# Mutating a minibinder against an actinomycete HEAT repeat protein

The target is a HEAT repeat domain-containing protein from Actinomycetes.

Target sequence: MSDLTQLTRDLIESTHEQDTSRIPDSVRYFIEKVTFSTPEDILSAVHEVLADDWMAMPVWARNLAYRLVCLQRPDDAEVLREAAADLFSFGPDWDEVAEELRARATQLEN

Starting binder sequence: RKVKKLFKKLVKEFYKNIPNIDPEDAKMIKNVLKFLGELIEKLEEEGTEEMFEKVYTALKRLKVIFPPSLQPLIDEIIEELIRERQ

Co-folded model of the target and the binder:
Amino acid sequence: MSDLTQLTRDLIESTHEQDTSRIPDSVRYFIEKVTFSTPEDILSAVHEVLADDWMAMPVWARNLAYRLVCLQRPDDAEVLREAAADLFSFGPDWDEVAEELRARATQLEN
Amino acid sequence: RKVKKLFKKLVKEFYKNIPNIDPEDAKMIKNVLKFLGELIEKLEEEGTEEMFEKVYTALKRLKVIFPPSLQPLIDEIIEELIRERQ
């Protein structure tokens, strides 16, 4: 189990959102790790956590993870489609972003 | 020094625009801003090249989550960070 996977599980266990001037350690560790991880490590961690409970990961954290993967792999159609599929699962507010990712993936496959 | 002033301006501008930002995006950006603020403080305390590269990379990668109207200010922070490296 990668360090990012463990930090993601730690984030899930401490999903207490307090309005403070300092971020909780679990949130800070997650953001730092995901920001500097490879797209392969990010995807592996997300897949492991979601296989356990697809609703456990906070929406903001999952959104951040997929945006970073797409940023690092902008020409990987499979990655773009996975990110789009995830966004479609949250309802219509994200559909425009998800469709942009899917359209890009289709363009790359041509 | 100027990096901190620009970063505080970024935070101020974000909170002015928060009513026009999707609530989940706002939550993500708040967490990212707190993280970036802590990194910038550490850079000022340590001043190492390793810490500079960390702050630089974080700003460049995390820029994508910010509304387009705020991204130029992030670019200004990056430019000032490079200038201060000397």

All structures and binding outcomes here are computed predictions, and none has been measured.

## Helix 2 and its neighbors

Step 1 makes N31Y and E38S in the binder's helix 2. N31 rests against target V27, and E38 forms a salt bridge with target R28. Predicted binding is about the same, so the starting design remains the running best. Y31 hydrogen bonds to target D19 and covers target I23, V27 and W60, while S38 has no lasting partner. The ring's gains may offset the lost salt bridge, or neither may matter much.

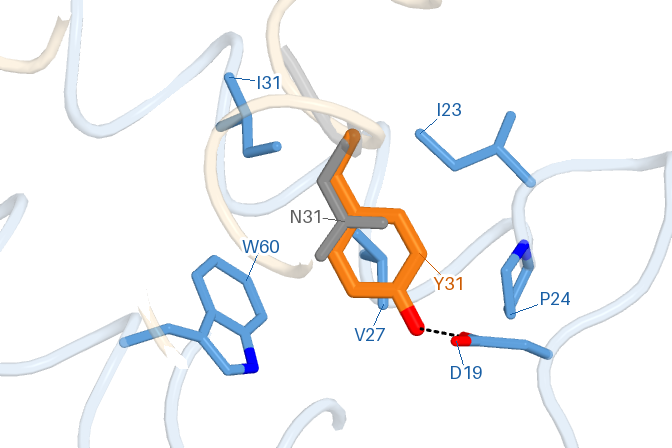
N31Y, with the old side chain in gray, the new one in orange, and target residues including D19, I23, V27 and W60 in blue. Only one of the repeated predictions is pictured each time, with dashes for its possible hydrogen bonds; a bond that most other predictions lack is treated as absent in the text.

Step 2 pairs E24R with K34R. E24 lies against target V59 and W94, while K34 touches target I23 and hydrogen bonds to the backbone of target T20. There is no real change in predicted binding, and neither mutation is kept. The arginines retain W94 and I23, respectively, but lose V59 and T20. Tolerance of a charge reversal suggests that position 24 does not need an acid.

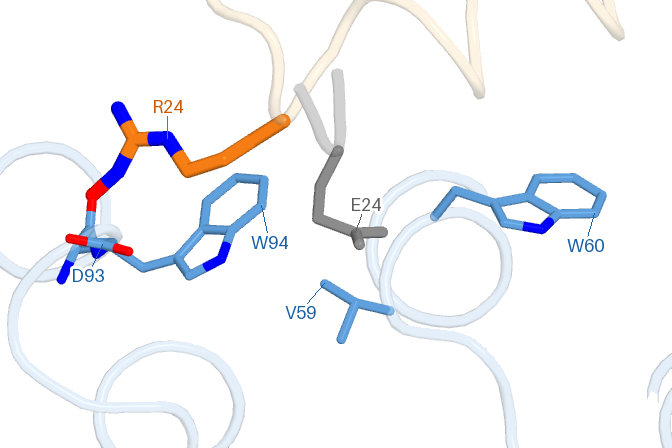
E24R beside target V59, W60, D93 and W94.

Step 3 tries M28S and F35D. M28 contacts target L64, and the F35 ring sits on target I31 and E32. Predicted binding is weaker, and the pair is dropped. S28 touches target W60 instead, while D35 stays on I31 but brings a negative charge close to E32. Repulsion and lost hydrophobic surface are both plausible causes.

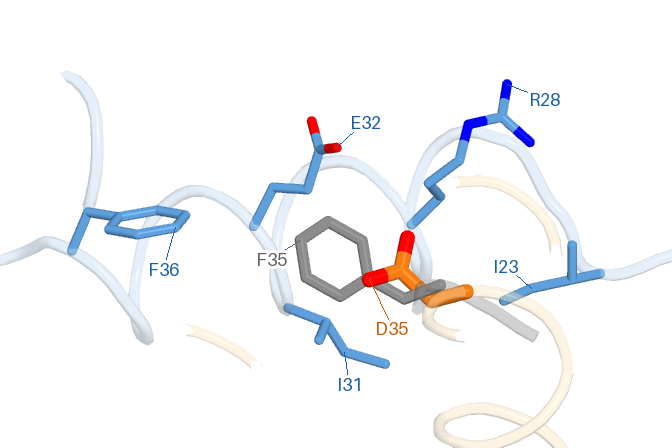
F35D near target R28, I31, E32 and F36.

Step 4 combines E38A, at the salt bridge to target R28, with T57W in helix 3, where threonine meets target F36. Predicted binding holds level, so the running best stays. A38 makes no stable contact, and W57 still reaches only F36. The salt bridge again looks dispensable, and the larger side chain at 57 finds no new partner.

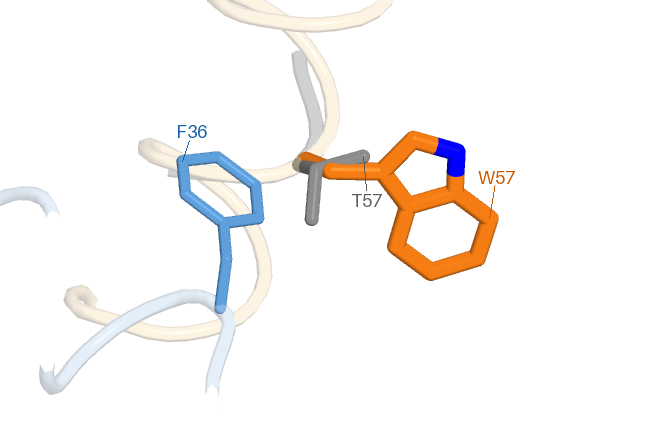
T57W next to target F36.

Step 5 makes E24Q and V32M. E24 leans on target V59 and W94, whereas V32 only grazes target I31 and L64. The result is weaker predicted binding, and both are discarded. Q24 loses W94 and merely brushes target V59 and W60, and M32 is as loosely engaged as the valine. Since R24 kept W94 and was tolerated, losing that contact may matter, though the methionine could also contribute.

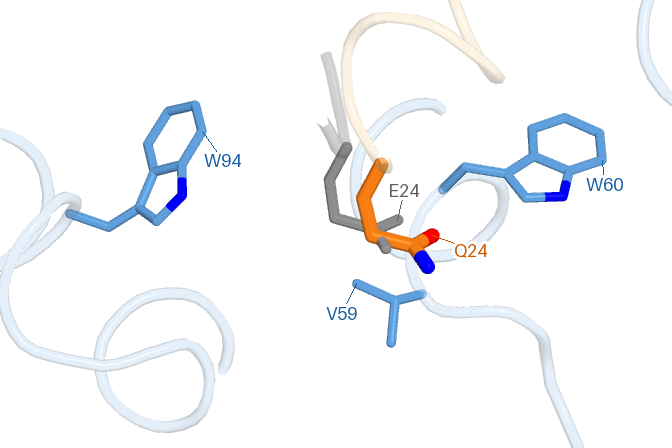
E24Q with target V59, W60 and W94.

Step 6 introduces K27L and K34L. K27 lies along target W60, and K34 contacts target I23 and the T20 backbone. Predicted binding is essentially unchanged, and the lysines stay. The leucines preserve the W60 and I23 contacts without the hydrogen bond to T20. This suggests that the lysines serve largely through their hydrocarbon stems, which leucine can imitate.

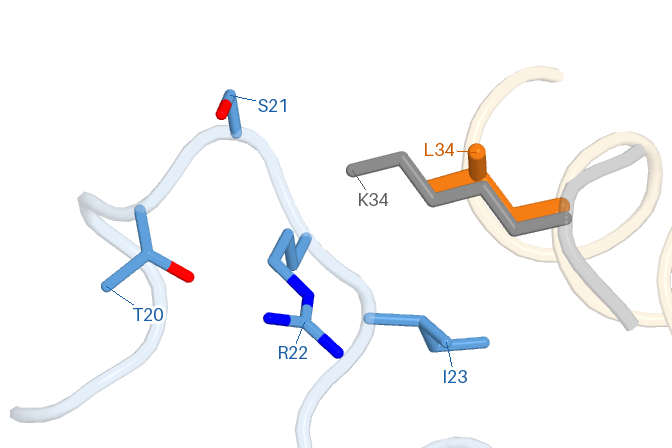
K34L alongside target T20, S21, R22 and I23.

## Helix 3 and the loop before helix 2

Step 7 tests D22Q in the loop and V64L in helix 3. Both original residues are peripheral, with D22 skimming target W94 and V64 skimming target R67 and L71. Predicted binding comes out much the same, so neither is adopted. Q22 hydrogen bonds to the backbone of target D93, and L64 of the binder settles against target L71. The contacts do not explain why these additions bring no gain.

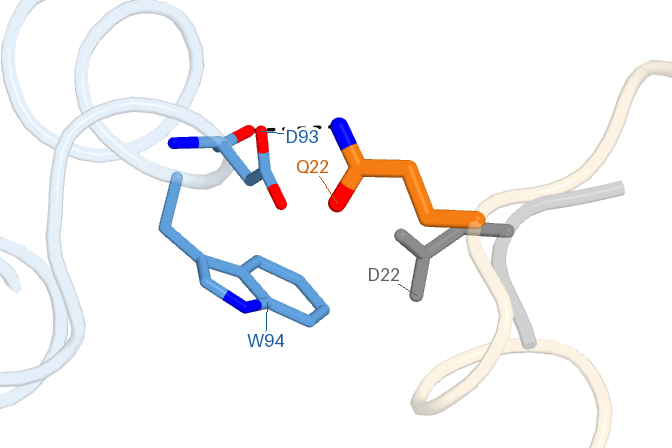
D22Q near target D93 and W94.

Step 8 makes E38Q and R61M. E38 pairs with target R28, while R61 touches target T35 and L71 and hydrogen bonds to the T35 backbone. Predicted binding does not appreciably move, leaving the starting design in place. Q38 hydrogen bonds to R28, and M61 nestles among target T35, L68, L71 and Q72. Broader packing may roughly compensate for the lost charge pair and backbone bond.

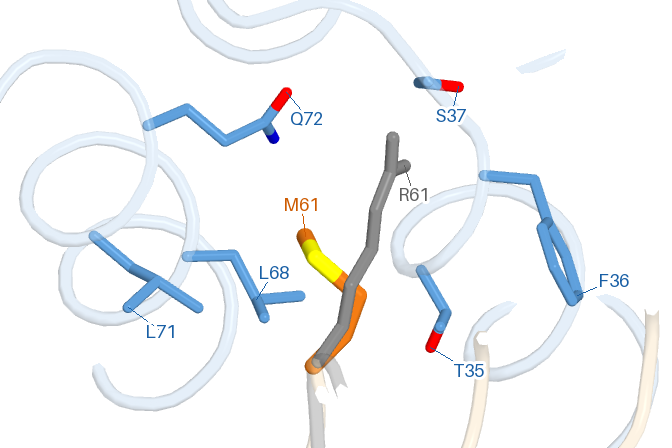
R61M among target T35, L68, L71 and Q72.

## Around target W60, D93 and W94

Step 9 brings D25T and M28Q to helix 2. D25 forms a salt bridge with target R67 and rests on target W94, and M28 touches target L64. Predicted binding is stronger, and this becomes the running best.

T25 gives up the salt bridge but hydrogen bonds to W94 while still lying against it. Q28 sits on target W60 and hydrogen bonds to its backbone and to target N63. In helix 3, binder V64 and I65 now engage target R67, V64 with a backbone hydrogen bond. Glutamine has roughly methionine's reach but ends in an amide, which probably suits these polar groups. The mutations arrive together, however, so neither can take the credit alone.

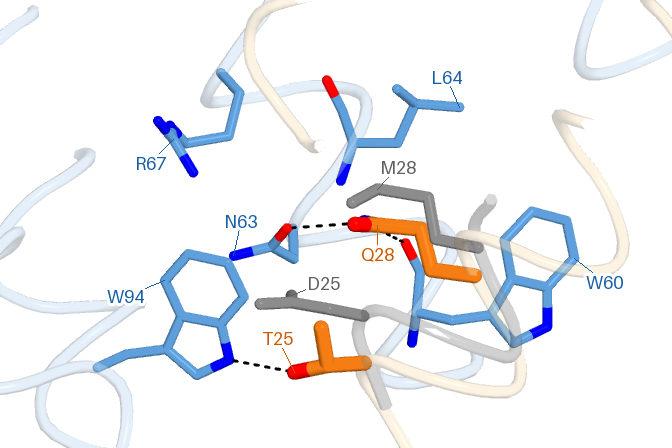
M28Q and D25T with target W60, N63, L64, R67 and W94.

Step 10 adds D22G and I77V. In the running best, D22 sits near the like charge of target D93, while I77 in helix 4 has no persistent target contact. The pair gives stronger predicted binding and is carried forward. G22 hardly meets D93, but binder E24 and T25 gain backbone hydrogen bonds to it. Removing the repulsion, perhaps helped by glycine's flexibility, may let the start of helix 2 approach this acid. V77 remains off the interface, though an indirect effect cannot be excluded.

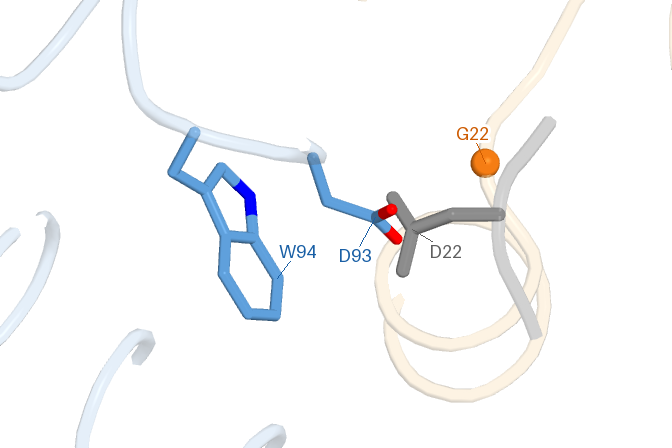
D22G beside target D93 and W94.

Step 11 tries T25L and L62F. T25 now hydrogen bonds to target D93 and W94, and L62 in helix 3 contacts target T35 and L68. Predicted binding weakens, so both are set aside. L25 keeps the backbone bond to D93 but replaces the side-chain bonds with packing. F62 additionally reaches target I31 and L64, yet binder K54 and R61 lose their packing against target E32 and T35, respectively. The ring may displace helix 3, or leucine may fit poorly at 25.

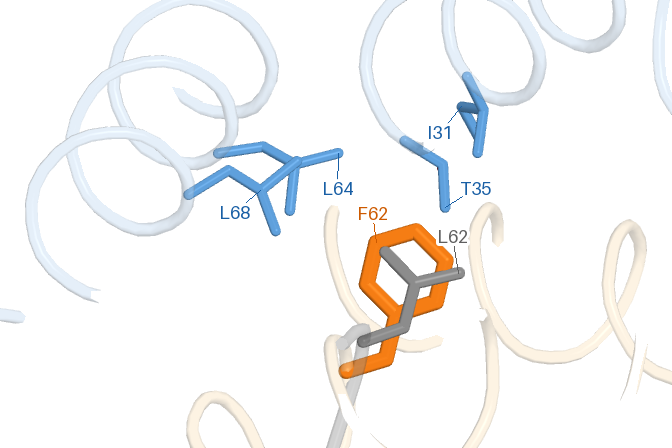
L62F facing target I31, T35, L64 and L68.

Step 12 combines T25V with N31F. T25 has its hydrogen bonds to target D93 and W94, and N31 touches target V27 and W60. Predicted binding is comparable to that of the running best, which stays. V25 retains the backbone bond and lies against D93 and W94, while F31 reaches the same partners as asparagine. The threonine hydroxyl seems inessential, unless the new ring masks its loss.

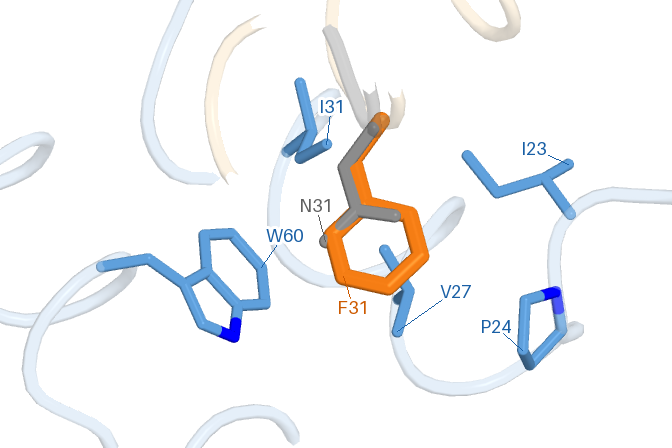
N31F near target I23, P24, V27 and W60.

## The middle of helix 2 and its surroundings

Step 13 makes K34L and I65D. K34 contacts target I23 and the T20 backbone, and I65 lightly touches target L64 and R67. Weaker predicted binding follows, and the pair is not kept. L34 holds on to I23, while D65 makes only glancing contacts with target N63, L64, R67 and W94. Binder E24 and T25 also lose their backbone bonds to target D93, although G22 gains one. K34L was tolerated in step 6, in another background, so the likelier problem is placing a charge beside the target's hydrophobic L64.

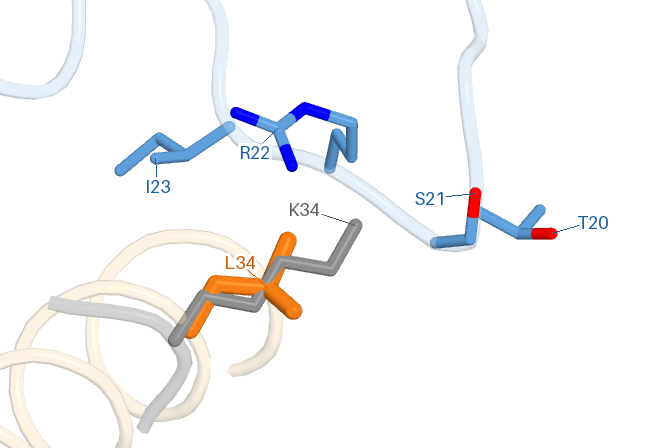
K34L by the target loop from T20 to I23.

Step 14 pairs V32Y with F35D. V32 is in marginal contact with target I31 and L64, and F35 covers target I31 and E32. Predicted binding is far weaker, and the running best stands. The complex cannot be modelled reliably, so there are no new contacts to interpret. Tyrosine may crowd the interface while aspartate repels E32, but that is conjecture.

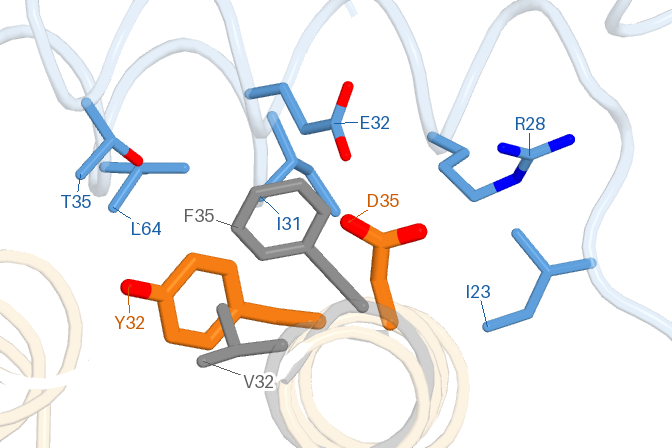
F35D and V32Y with target I31, E32, T35 and L64.

Step 15 introduces T25Q and N31W. T25 hydrogen bonds to target D93 and W94, and N31 rests on target V27 and W60. Binding is predicted to be stronger, and both mutations enter the running best.

Q25 keeps the backbone bond to D93 and lies against W94, without threonine's side-chain bonds. W31 spreads across target Q18, I23, P24, V27 and W60. The large indole plausibly bridges the target's loop and helices more fully than tyrosine or phenylalanine did, although Q25 may share in the gain.

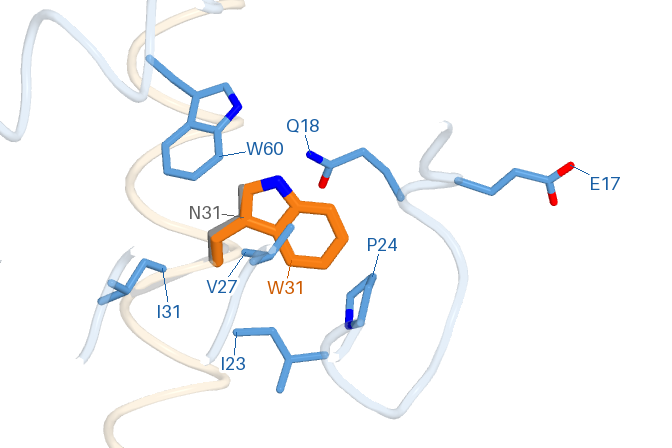
N31W among target Q18, I23, P24, V27 and W60.

Step 16 tests K27Q and F35M. K27 now touches target Q18 and W60, and F35 spans target R28, I31 and E32. Predicted binding turns out weaker, so K27 and F35 remain. Q27 only brushes W60, and M35 keeps just I31. Both positions lose coverage, which suggests that being hydrophobic may not be enough at 35 without the ring's breadth.

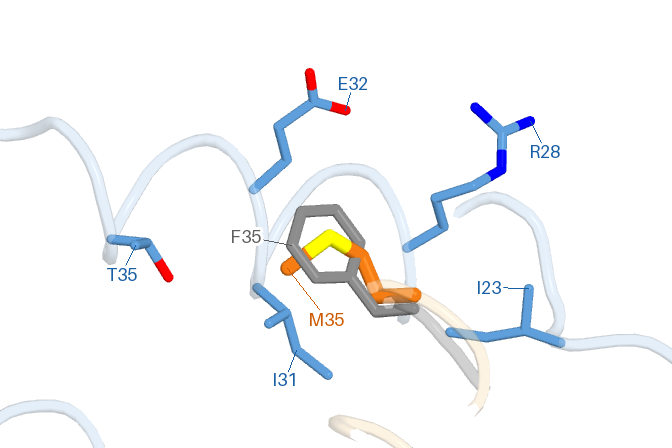
F35M beside target R28, I31 and E32.

Step 17 makes Q25L and W31F. Q25 contacts target D93 and W94, and W31 covers target Q18, I23, P24, V27 and W60. This variant has weaker predicted binding and is dropped. L25 preserves the glutamine's contacts, but F31 no longer reaches Q18 or P24, and binder K34 loses its bond to the target T20 backbone. The smaller ring is a likely cause, though leucine at 25 also featured in step 11.

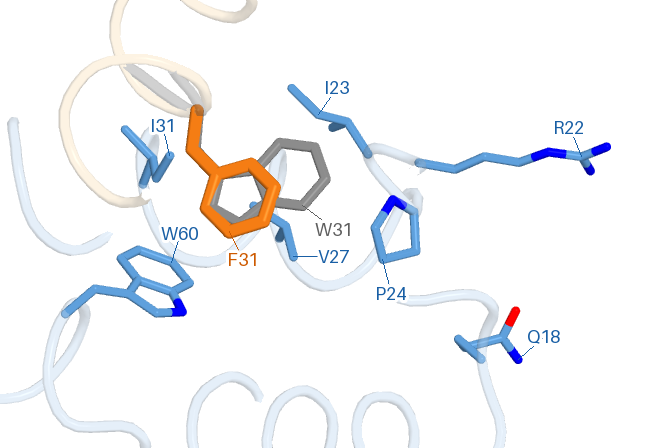
W31F with target Q18, I23, P24, V27 and W60.

## The whole interface

The overall best design comes from step 15 and carries D22G, D25Q, M28Q, N31W and I77V relative to the start. Its predicted binding is far stronger than the starting design's, and its interface is modelled with confidence.

Final binder sequence: RKVKKLFKKLVKEFYKNIPNIGPEQAKQIKWVLKFLGELIEKLEEEGTEEMFEKVYTALKRLKVIFPPSLQPLIDEVIEELIRERQ

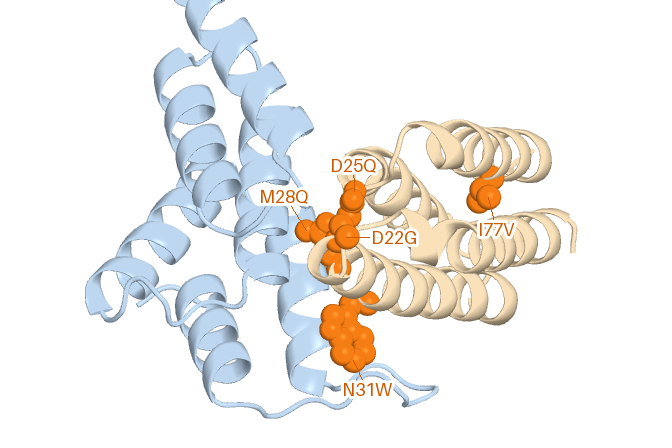
The final complex, with the target in pale blue, the binder in pale orange and side chains that differ from the start as orange spheres.

Because mutations came in pairs, preferences at single positions are inferences. On binder helix 2, the predictions favor tryptophan at 31 over the target patch around I23, V27 and W60, phenylalanine at 35 against target I31, and glutamine at 28 for target N63 and the W60 backbone. They also favor glycine over aspartate at 22, with the backbone of 24 and 25 bonding to target D93 and both side chains meeting target W94. Lysine or leucine serves at 27 and 34.

On binder helix 3, the favored design sets K54 against target E32 and F36, T57 against F36, R61 and L62 against target T35, and V64 against target R67. The salt bridge from binder E38 appears optional.

The predictions argue against aspartate at binder positions 35 and 65 and against shrinking W31 or F35. They also counsel caution with leucine at 25 and extra bulk at 32 or 62.